# Mutating a nanobody against a DUF1428 family protein

The surface covered by this nanobody was a patch of helices, strands and loops on a DUF1428 family protein from Erythrobacteraceae. It offered aromatic rings and methionines alongside charged side chains. All structures and binding effects described here were computed rather than measured.

Target sequence: MYVNGFIVPVPADKKDVYREVAEKYWPIARDYGCTGHVEAWEVDVKDGKHTDFRRAVDIQEGEKVVFSWMLWPDKSTADAAHEKIMQDERMKTGFGAEDGSDMPFDGRRMVIGGFETILDEKA

Starting nanobody: QVQLQESGGGLVQAGGSLRLSCAASGSIRAFFFVGWYRQAPGKQREFVAISTGGSTDYAGSVKGRFTISRDNAKNTVYLQMNSLEPEDTAVYYCNVGFFPFDYWGQGTQVTVSA

Structure prediction before any mutation:
């Protein structure tokens, strides 16, 4: 299982707009093989001694951290999906197309990575 | 996959001007942000300019001298650099966002002689 992980700094008053963008993206990613999507809003993010979630995104006054991920069967499926999603007609409007005015966060400070699952336990 | 190609760099005297271009490969026309960064030898990569949501923002050291723009029909981002100073010498990189990822160009060298 392959994981795309994200840390996103989002203005607190933009929480619902952010959720709506994520809701719009999910069916597109699912159509190309994405098997899970979670967006988690900051509740109790600790200040670290050396680093932390908030420092990782250079958090600004009035922002909250979103911790999110998308699951894929494997990296090759995820890579092929990202290429196809870039060409998908549903991506031509919204998601900051042309204007960026509908994006609820500063994309410069978003942290992104790909991860191999090394342990997967469920209750 | 998006590939970005910068051009327009080179050697210029202080006080001169250059226009950098960054062209995206393929037909991608929708970026939720477009931006420029630079890196001088031995220094960290630093922010220069960004265009997001009809807004622009600039590093304090270039504000008033540099202008970011884009041509959606050509999928090309520009950086107009006026009143160049020797401290503007760096490799300039374009950076664009296509939700939820971002992409970097290979860089173009700008050298400003005294």

Residues are numbered sequentially along each chain, without an antibody numbering scheme. Every mutation was in one of the nanobody's three binding loops, CDR1 to CDR3. Each mutant was built on and compared with the template, the best design up to that point.

## Phe98 to Tyr, Phe101 to Pro, Asp102 to Gly and Tyr103 to Gly

In CDR3, Phe98 lay against target Met86 and Met91, and Phe101 against target Phe6, His82 and Ile112. Asp102 grazed the target's Ile112, and Tyr103 met its Met86. The predicted effect on binding was strongly unfavorable. No reliable pose emerged, but removing two aromatic rings probably sacrificed hydrophobic contact.

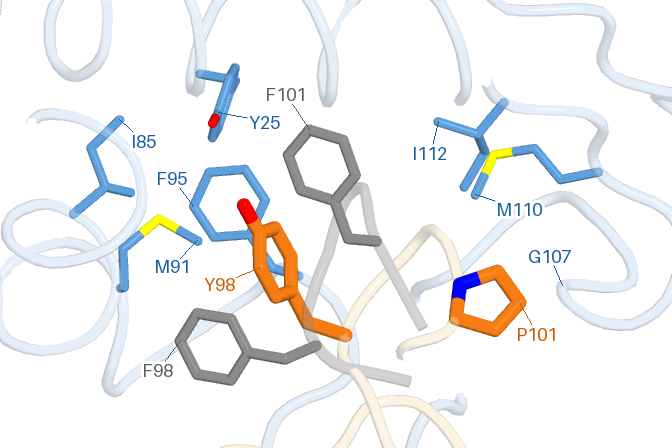
Phe98 to Tyr and Phe101 to Pro, overlaid on the template's pose near target Tyr25, Met91 and Ile112, with old side chains gray, new ones orange and target residues blue. Throughout, dashed lines are the polar contacts of just the one model drawn; the text follows the consensus of the predictions, so the two can differ.

## Phe98 to His and Tyr103 to Arg

Both original CDR3 rings rested on target Met86. This pair of mutations was expected to weaken binding greatly. The mutant could not be placed with confidence, though polar replacements plausibly suited the greasy methionine poorly.

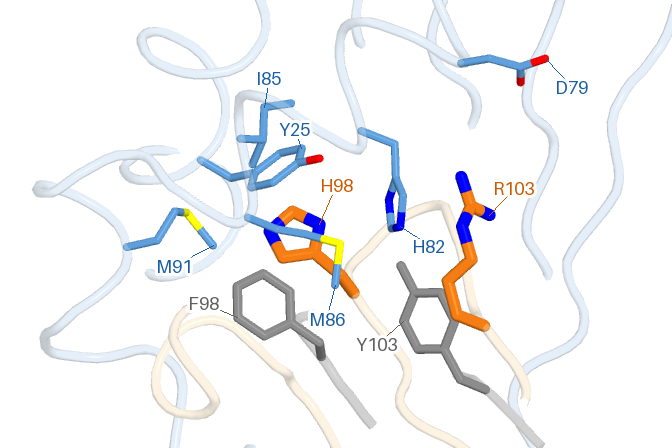
Phe98 to His and Tyr103 to Arg, with target His82, Met86 and Met91.

## Arg29 to Leu and Gly54 to Leu

Arg29 in CDR1 brushed target Glu98, while Gly54 in CDR2 made a backbone-to-backbone hydrogen bond with target Asp99. The modelled strength of binding shrank, and the pose was uncertain. Glycine permits backbone shapes that leucine resists, so that bond may have suffered.

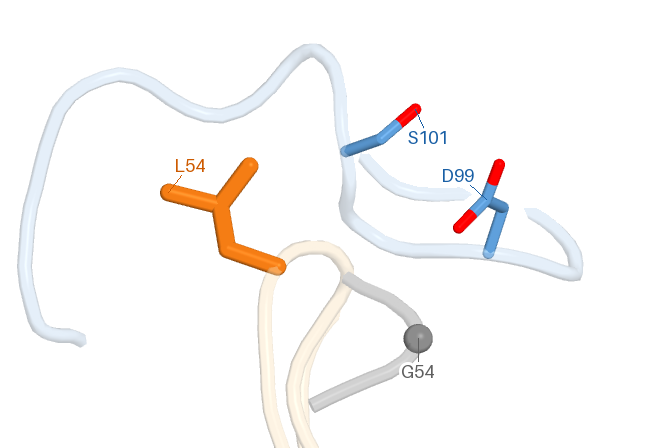
Gly54 to Leu, overlaid on the template's pose beside target Asp99 and Ser101.

## Gly53 to Arg and Phe98 to Leu

Gly53 in CDR2 skimmed target Asp99, Gly100 and Ser101, and Phe98 covered target Met86 and Met91. The mutant was predicted to be a far worse binder than the template. It had no dependable pose. Leucine kept position 98 hydrophobic but may have been a poor substitute for a flat ring.

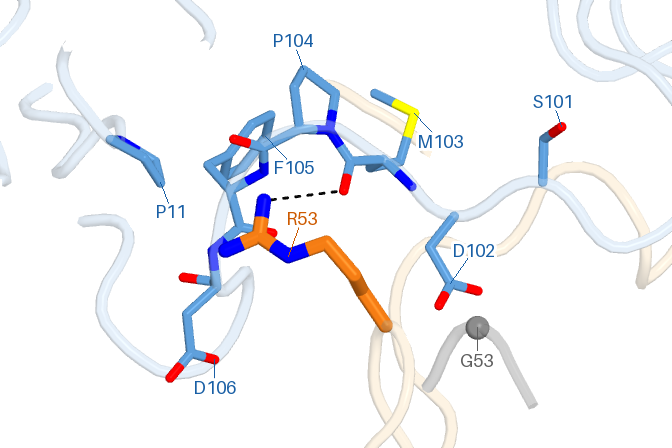
Gly53 to Arg, with target Ser101, Asp102 and Met103.

## Ile50 to Leu, Asp57 to Leu, Phe98 to Ile and Tyr103 to Leu

In CDR2, Ile50 leaned on target Arg108 and Asp57 just reached it. Phe98 and Tyr103 shared target Met86. Computed binding moved downward, leaving the pose unresolved. Losing two rings, or an acid near the arginine, could have been responsible.

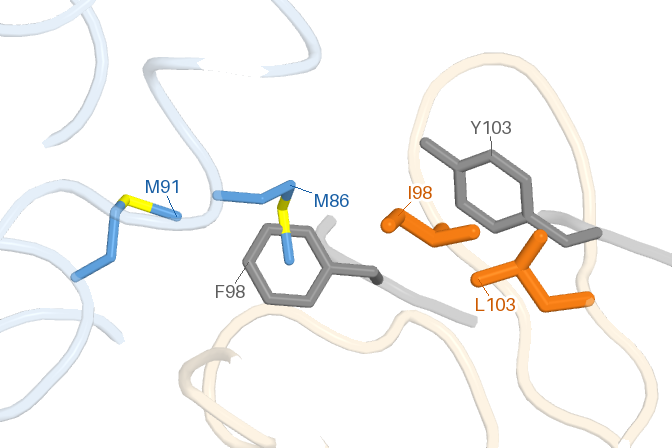
Phe98 to Ile and Tyr103 to Leu, with target Met86 and Met91.

## Phe31 to Pro, Phe32 to Gln, Phe99 to Trp and Pro100 to Gly

In CDR1, Phe31 grazed target Gly96, and Phe32 met target Met103, Phe105 and Gly107. In CDR3, Phe99 nestled among target Val21, Tyr25, Phe95, Met103 and Phe105, while Pro100 touched target Phe6 and Tyr25. In predicted binding, this was a large step backward. No trustworthy pose resulted. Tryptophan may have crowded its site, and moving a proline out of one loop and into another may have reshaped both.

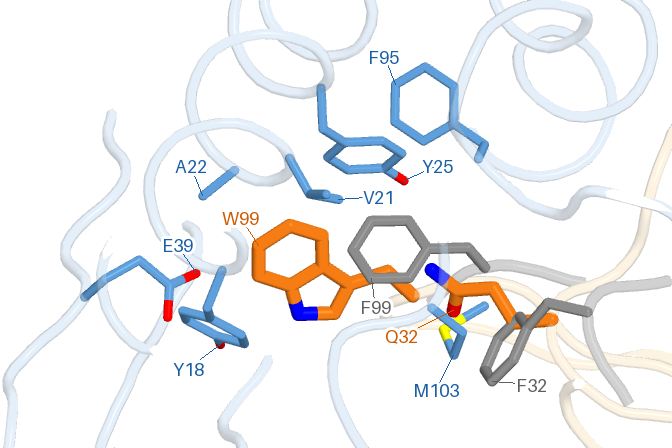
Phe99 to Trp and Phe32 to Gln, with target Val21, Tyr25, Phe95 and Met103.

## Gly53 to Asp and Gly54 to Glu

These CDR2 glycines lay beside target Asp99, with Gly54 hydrogen-bonded to its backbone. The computed effect on binding was severely unfavorable. The pose was unclear, but two new acids may have been repelled by an already acidic target loop.

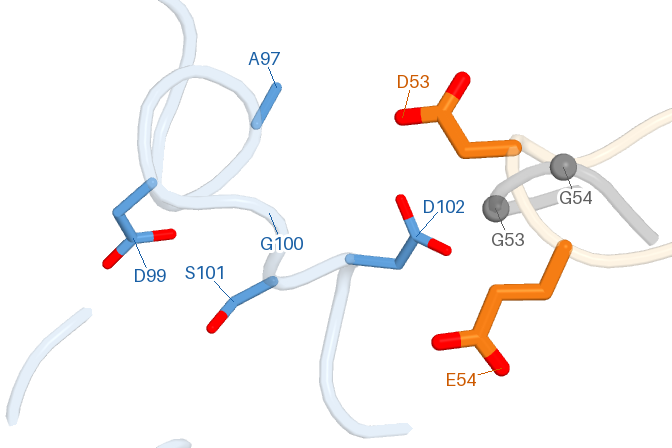
Gly53 to Asp and Gly54 to Glu, with target Asp99 and Asp102.

## Phe32 to Asn and Tyr103 to Leu

Phe32 in CDR1 contacted target Met103, Phe105 and Gly107, and Tyr103 in CDR3 contacted target Met86. The mutations were expected to weaken binding. No convincing pose was found, although small, polar asparagine seemed an unlikely partner for hydrophobic side chains.

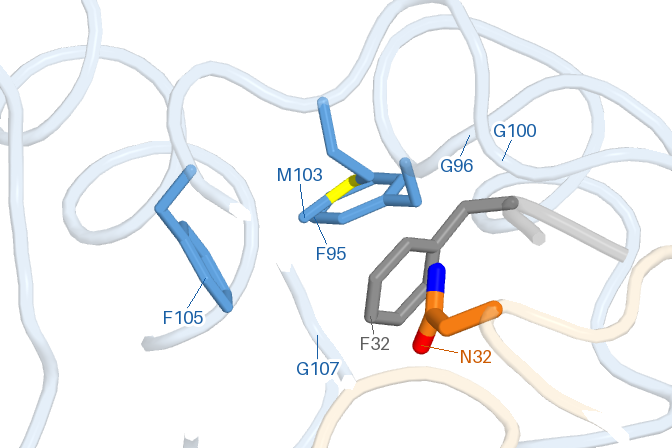
Phe32 to Asn, with target Met103, Phe105 and Gly107.

## Ile28 to Leu and Ala30 to Phe

Within CDR1, Ile28 touched target Met86 and Ala30 touched target Ala97. Predicted binding strength fell, and the mutant's placement was doubtful. A phenyl ring may not have fitted where a methyl group had sufficed.

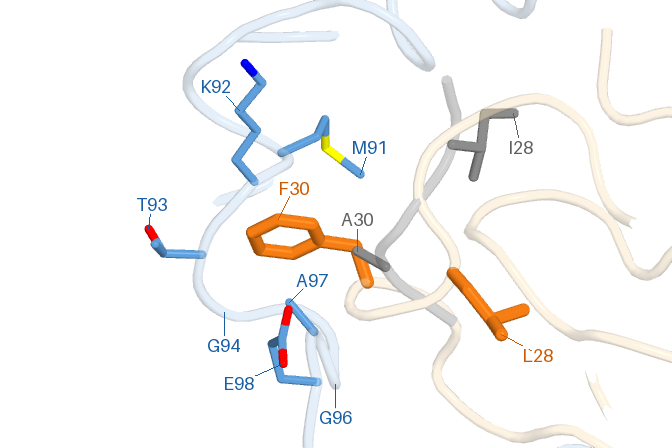
Ile28 to Leu and Ala30 to Phe, overlaid on the template's pose near target Met91 and Ala97.

## Arg29 to Lys, Ala30 to Lys, Pro100 to Met and Phe101 to Ile

Arg29 and Ala30 in CDR1 bordered target Glu98 and Ala97, respectively. Pro100 and Phe101 in CDR3 both pressed on target Phe6. The mutant was modelled as a worse binder than the template. Without a firm pose the cause stayed open, though losing the ring at 101 was one candidate.

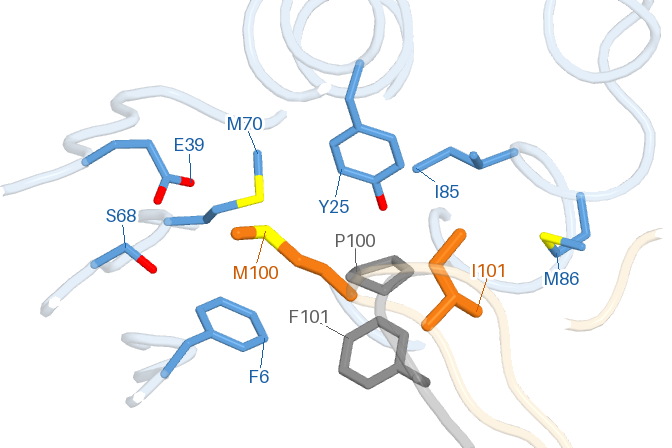
Pro100 to Met and Phe101 to Ile, with target Phe6, Tyr25 and Met70.

## Arg29 to Leu and Phe32 to Trp

In CDR1, Arg29 lightly touched target Glu98, and Phe32 sat against target Met103, Phe105 and Gly107. The predicted direction for binding was downward, with no reliable pose. Tryptophan may have been too bulky, or the positive charge may have been missed.

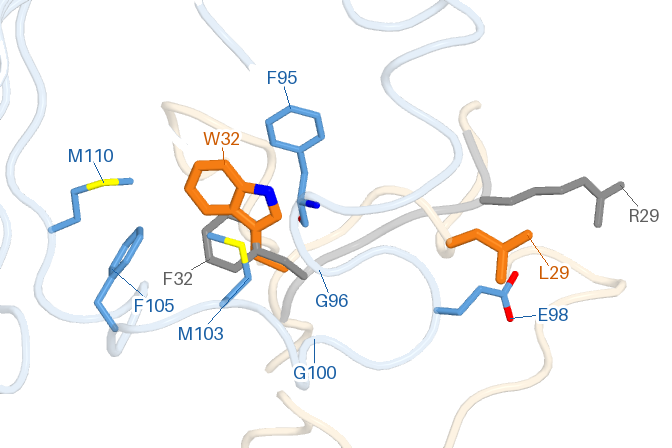
Arg29 to Leu and Phe32 to Trp, overlaid on the template's pose near target Glu98, Met103 and Phe105.

## Ser55 to Trp and Pro100 to Leu

Ser55 in CDR2 had no consistent partner, while Pro100 in CDR3 touched target Phe6 and Tyr25. In computed binding, this was an improvement, and the mutant became the template.

Trp55 lay against target Arg108, and Leu100 reached target Phe6, Val8, Tyr18 and Phe105. The pose shifted, bringing the nanobody's Ala30 to target Met91 and taking its Phe99 away from target Phe95 and Met103. An indole pairs well with arginine, and leucine can reach deeper than proline into a hydrophobic hollow, so either mutation could have helped.

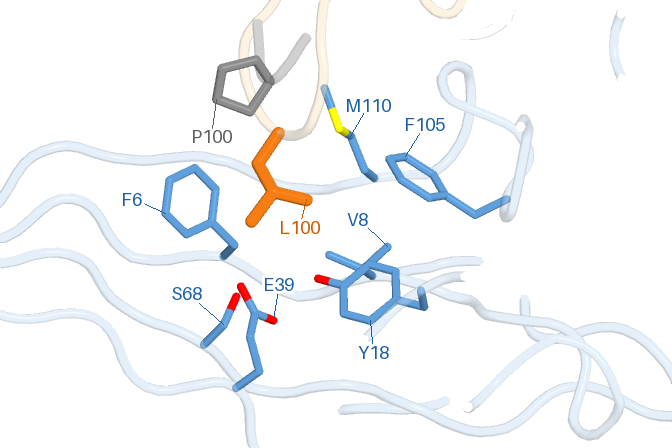
Pro100 to Leu, with target Phe6, Val8, Tyr18 and Phe105.

## Thr52 to Trp and Asp102 to Leu

Thr52 in CDR2 now rested on target Met103, and Asp102 in CDR3 brushed target Met110 and Ile112. The predicted effect on binding was unfavorable.

Trp52 met target Phe105 and Asp106, and Leu102 settled against target Met110 and Ile112. However, the nanobody's Trp55 lost target Arg108, its Phe99 lost target Tyr18 and its Phe101 lost target Tyr25. The new contacts apparently came at the expense of more useful ones.

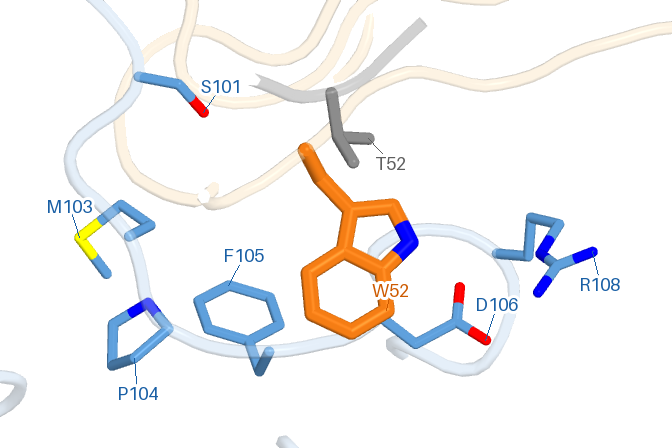
Thr52 to Trp, with target Met103, Phe105, Asp106 and Arg108.

## Arg29 to Ile and Thr52 to Asn

Arg29 in CDR1 lay along target Glu98, and Thr52 in CDR2 against target Met103. The mutations were expected to weaken binding sharply, and the pose was indeterminate. Removing a positive charge beside the glutamate may have contributed.

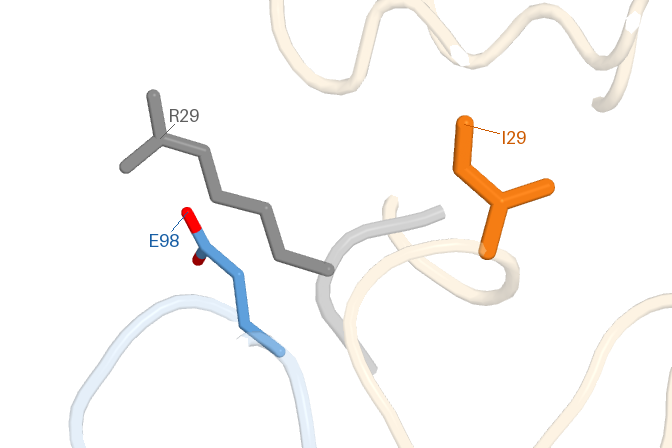
Arg29 to Ile, overlaid on the template's pose beside target Glu98.

## Phe32 to Leu, Gly53 to Ala, Phe98 to Val and Leu100 to Ile

Phe32 in CDR1 touched target Val21 and Met103 through Phe105, while Gly53 in CDR2 skimmed target Asp99 and Gly100. In CDR3, Phe98 spanned target Tyr25, Ile85, Met86 and Met91, and Leu100 occupied the hollow by target Phe6. Modelled binding strength shrank drastically. No credible pose remained, but valine was probably too short to replace the ring at 98.

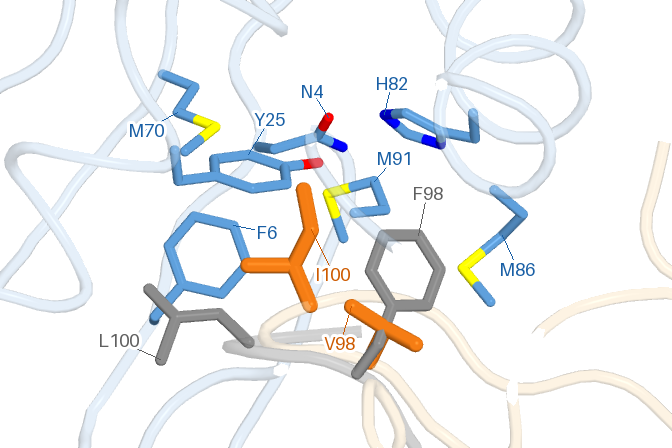
Phe98 to Val and Leu100 to Ile, with target Phe6, Tyr25, Met86 and Met91.

## Gly53 to His and Phe101 to Tyr

Gly53 in CDR2 made only glancing contact with target Asp99 and Gly100. Phe101 in CDR3 sat among target Asn4, Phe6, Tyr25, Met70, His82 and Ile112. The mutant was predicted to be a better binder than the template, and replaced it.

His53 touched target Ala97 and Gly100 and hydrogen-bonded to the backbone of that alanine. Tyr101 kept all its neighbors and added a hydrogen bond to target Asn4. Adding polar bonds while preserving the ring's contacts likely explained the gain, though neither mutation was tried alone.

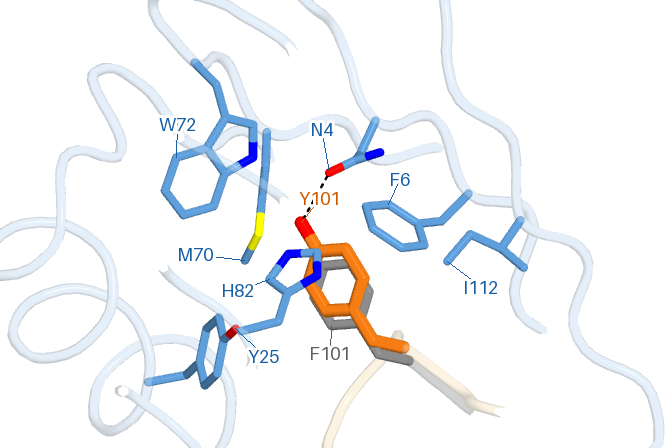
Phe101 to Tyr, with target Asn4, Phe6, Tyr25 and His82.

## His53 to Gln and Phe99 to Met

His53 in CDR2 was bonded to the backbone of target Ala97. Phe99 in CDR3 contacted target Val21, Ala22, Tyr25, His37 and Met70. Computed binding headed steeply downward.

The pose changed, with Gln53 against target Ser101, Met103 and Pro104, and Met99 against target Phe6 and Tyr25. The nanobody's Arg29 gained a salt bridge to target Asp102, which apparently could not offset the lost hydrogen bond and ring.

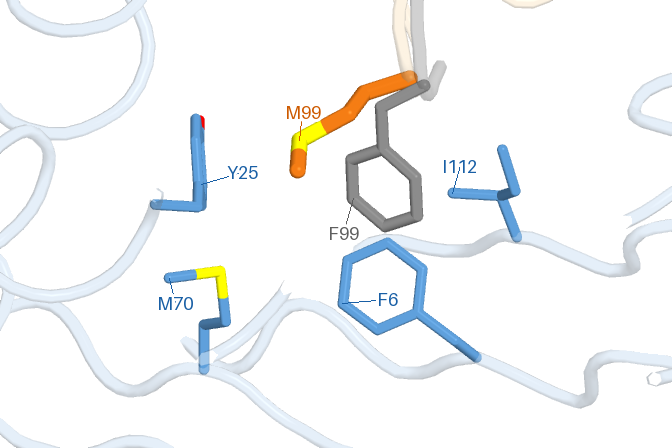
Phe99 to Met, with the template overlaid on the new pose near target Phe6 and Tyr25.

## Phe32 to Leu, Thr52 to Gln, His53 to Gln and Tyr103 to Trp

Phe32 in CDR1 touched target Val21, Phe95, Met103 and Phe105. In CDR2, Thr52 had no stable partner and His53 bonded to target Ala97. Tyr103 in CDR3 hydrogen-bonded to target His82. In predicted binding, this was a step forward, and all four mutations were kept.

The nanobody shifted again. Leu32 retained only target Met103, Gln52 met target Arg108, and Gln53 hydrogen-bonded to the backbone of target Phe105 and Gly107. Trp103 bonded to target Glu83 and lay on target Met86, plausibly because indole offers both a hydrogen-bond donor and a broad face. Leu32 and Gln53 had each appeared in mutants that fared much worse, so their value probably depended on the accompanying residues.

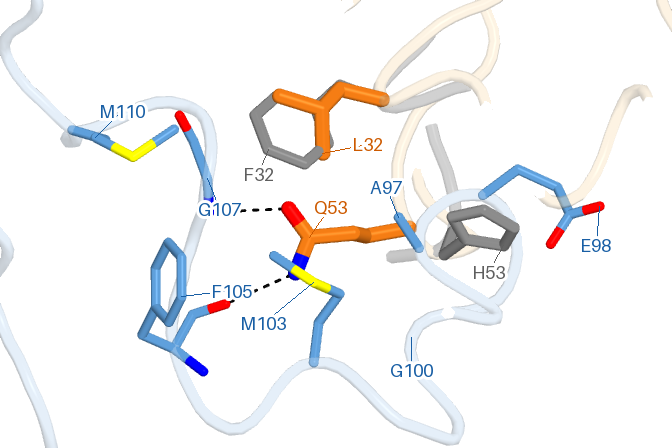
His53 to Gln and Phe32 to Leu, with the template overlaid on the new pose near target Met103, Phe105 and Gly107.

## The resulting nanobody

This last mutant was the best overall, with a confidently modelled interface and far better predicted binding than the start. It carried Leu32, Gln52, Gln53, Trp55, Leu100, Tyr101 and Trp103.

Final sequence: QVQLQESGGGLVQAGGSLRLSCAASGSIRAFLFVGWYRQAPGKQREFVAISQQGWTDYAGSVKGRFTISRDNAKNTVYLQMNSLEPEDTAVYYCNVGFFLYDWWGQGTQVTVSA

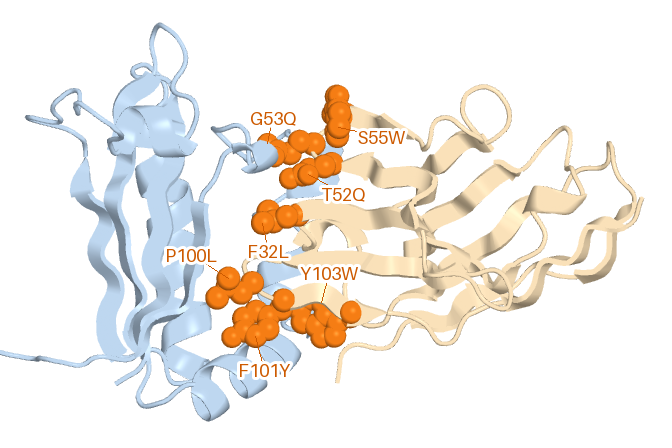
The final complex, with the target pale blue, the nanobody pale orange and the mutated side chains as orange spheres.

## What the target wants from a binder

The predictions favored an aromatic CDR3. In the final pose, the nanobody's Phe98 covered target Tyr25, His82, Met86 and Met91, and its Phe99 met target Phe6, Tyr25, Met110 and Ile112. Every mutant replacing either ring fared worse, although always alongside other mutations. Leucine suited position 100, ending up against target Ile112 and Gly113. Rings able to donate hydrogen bonds suited 101 and 103, which finally bonded to target Asp79 and Glu83, respectively.

Elsewhere, the predictions favored a hydrophobic residue at 32 against target Met103, Gln52 and Trp55 against target Arg108, and a neutral hydrogen-bonding side chain at 53 facing the target's backbone. They argued against adding acids near target Asp99, replacing the nanobody's Arg29 or Gly54, and trading CDR3 rings for smaller aliphatic or charged side chains.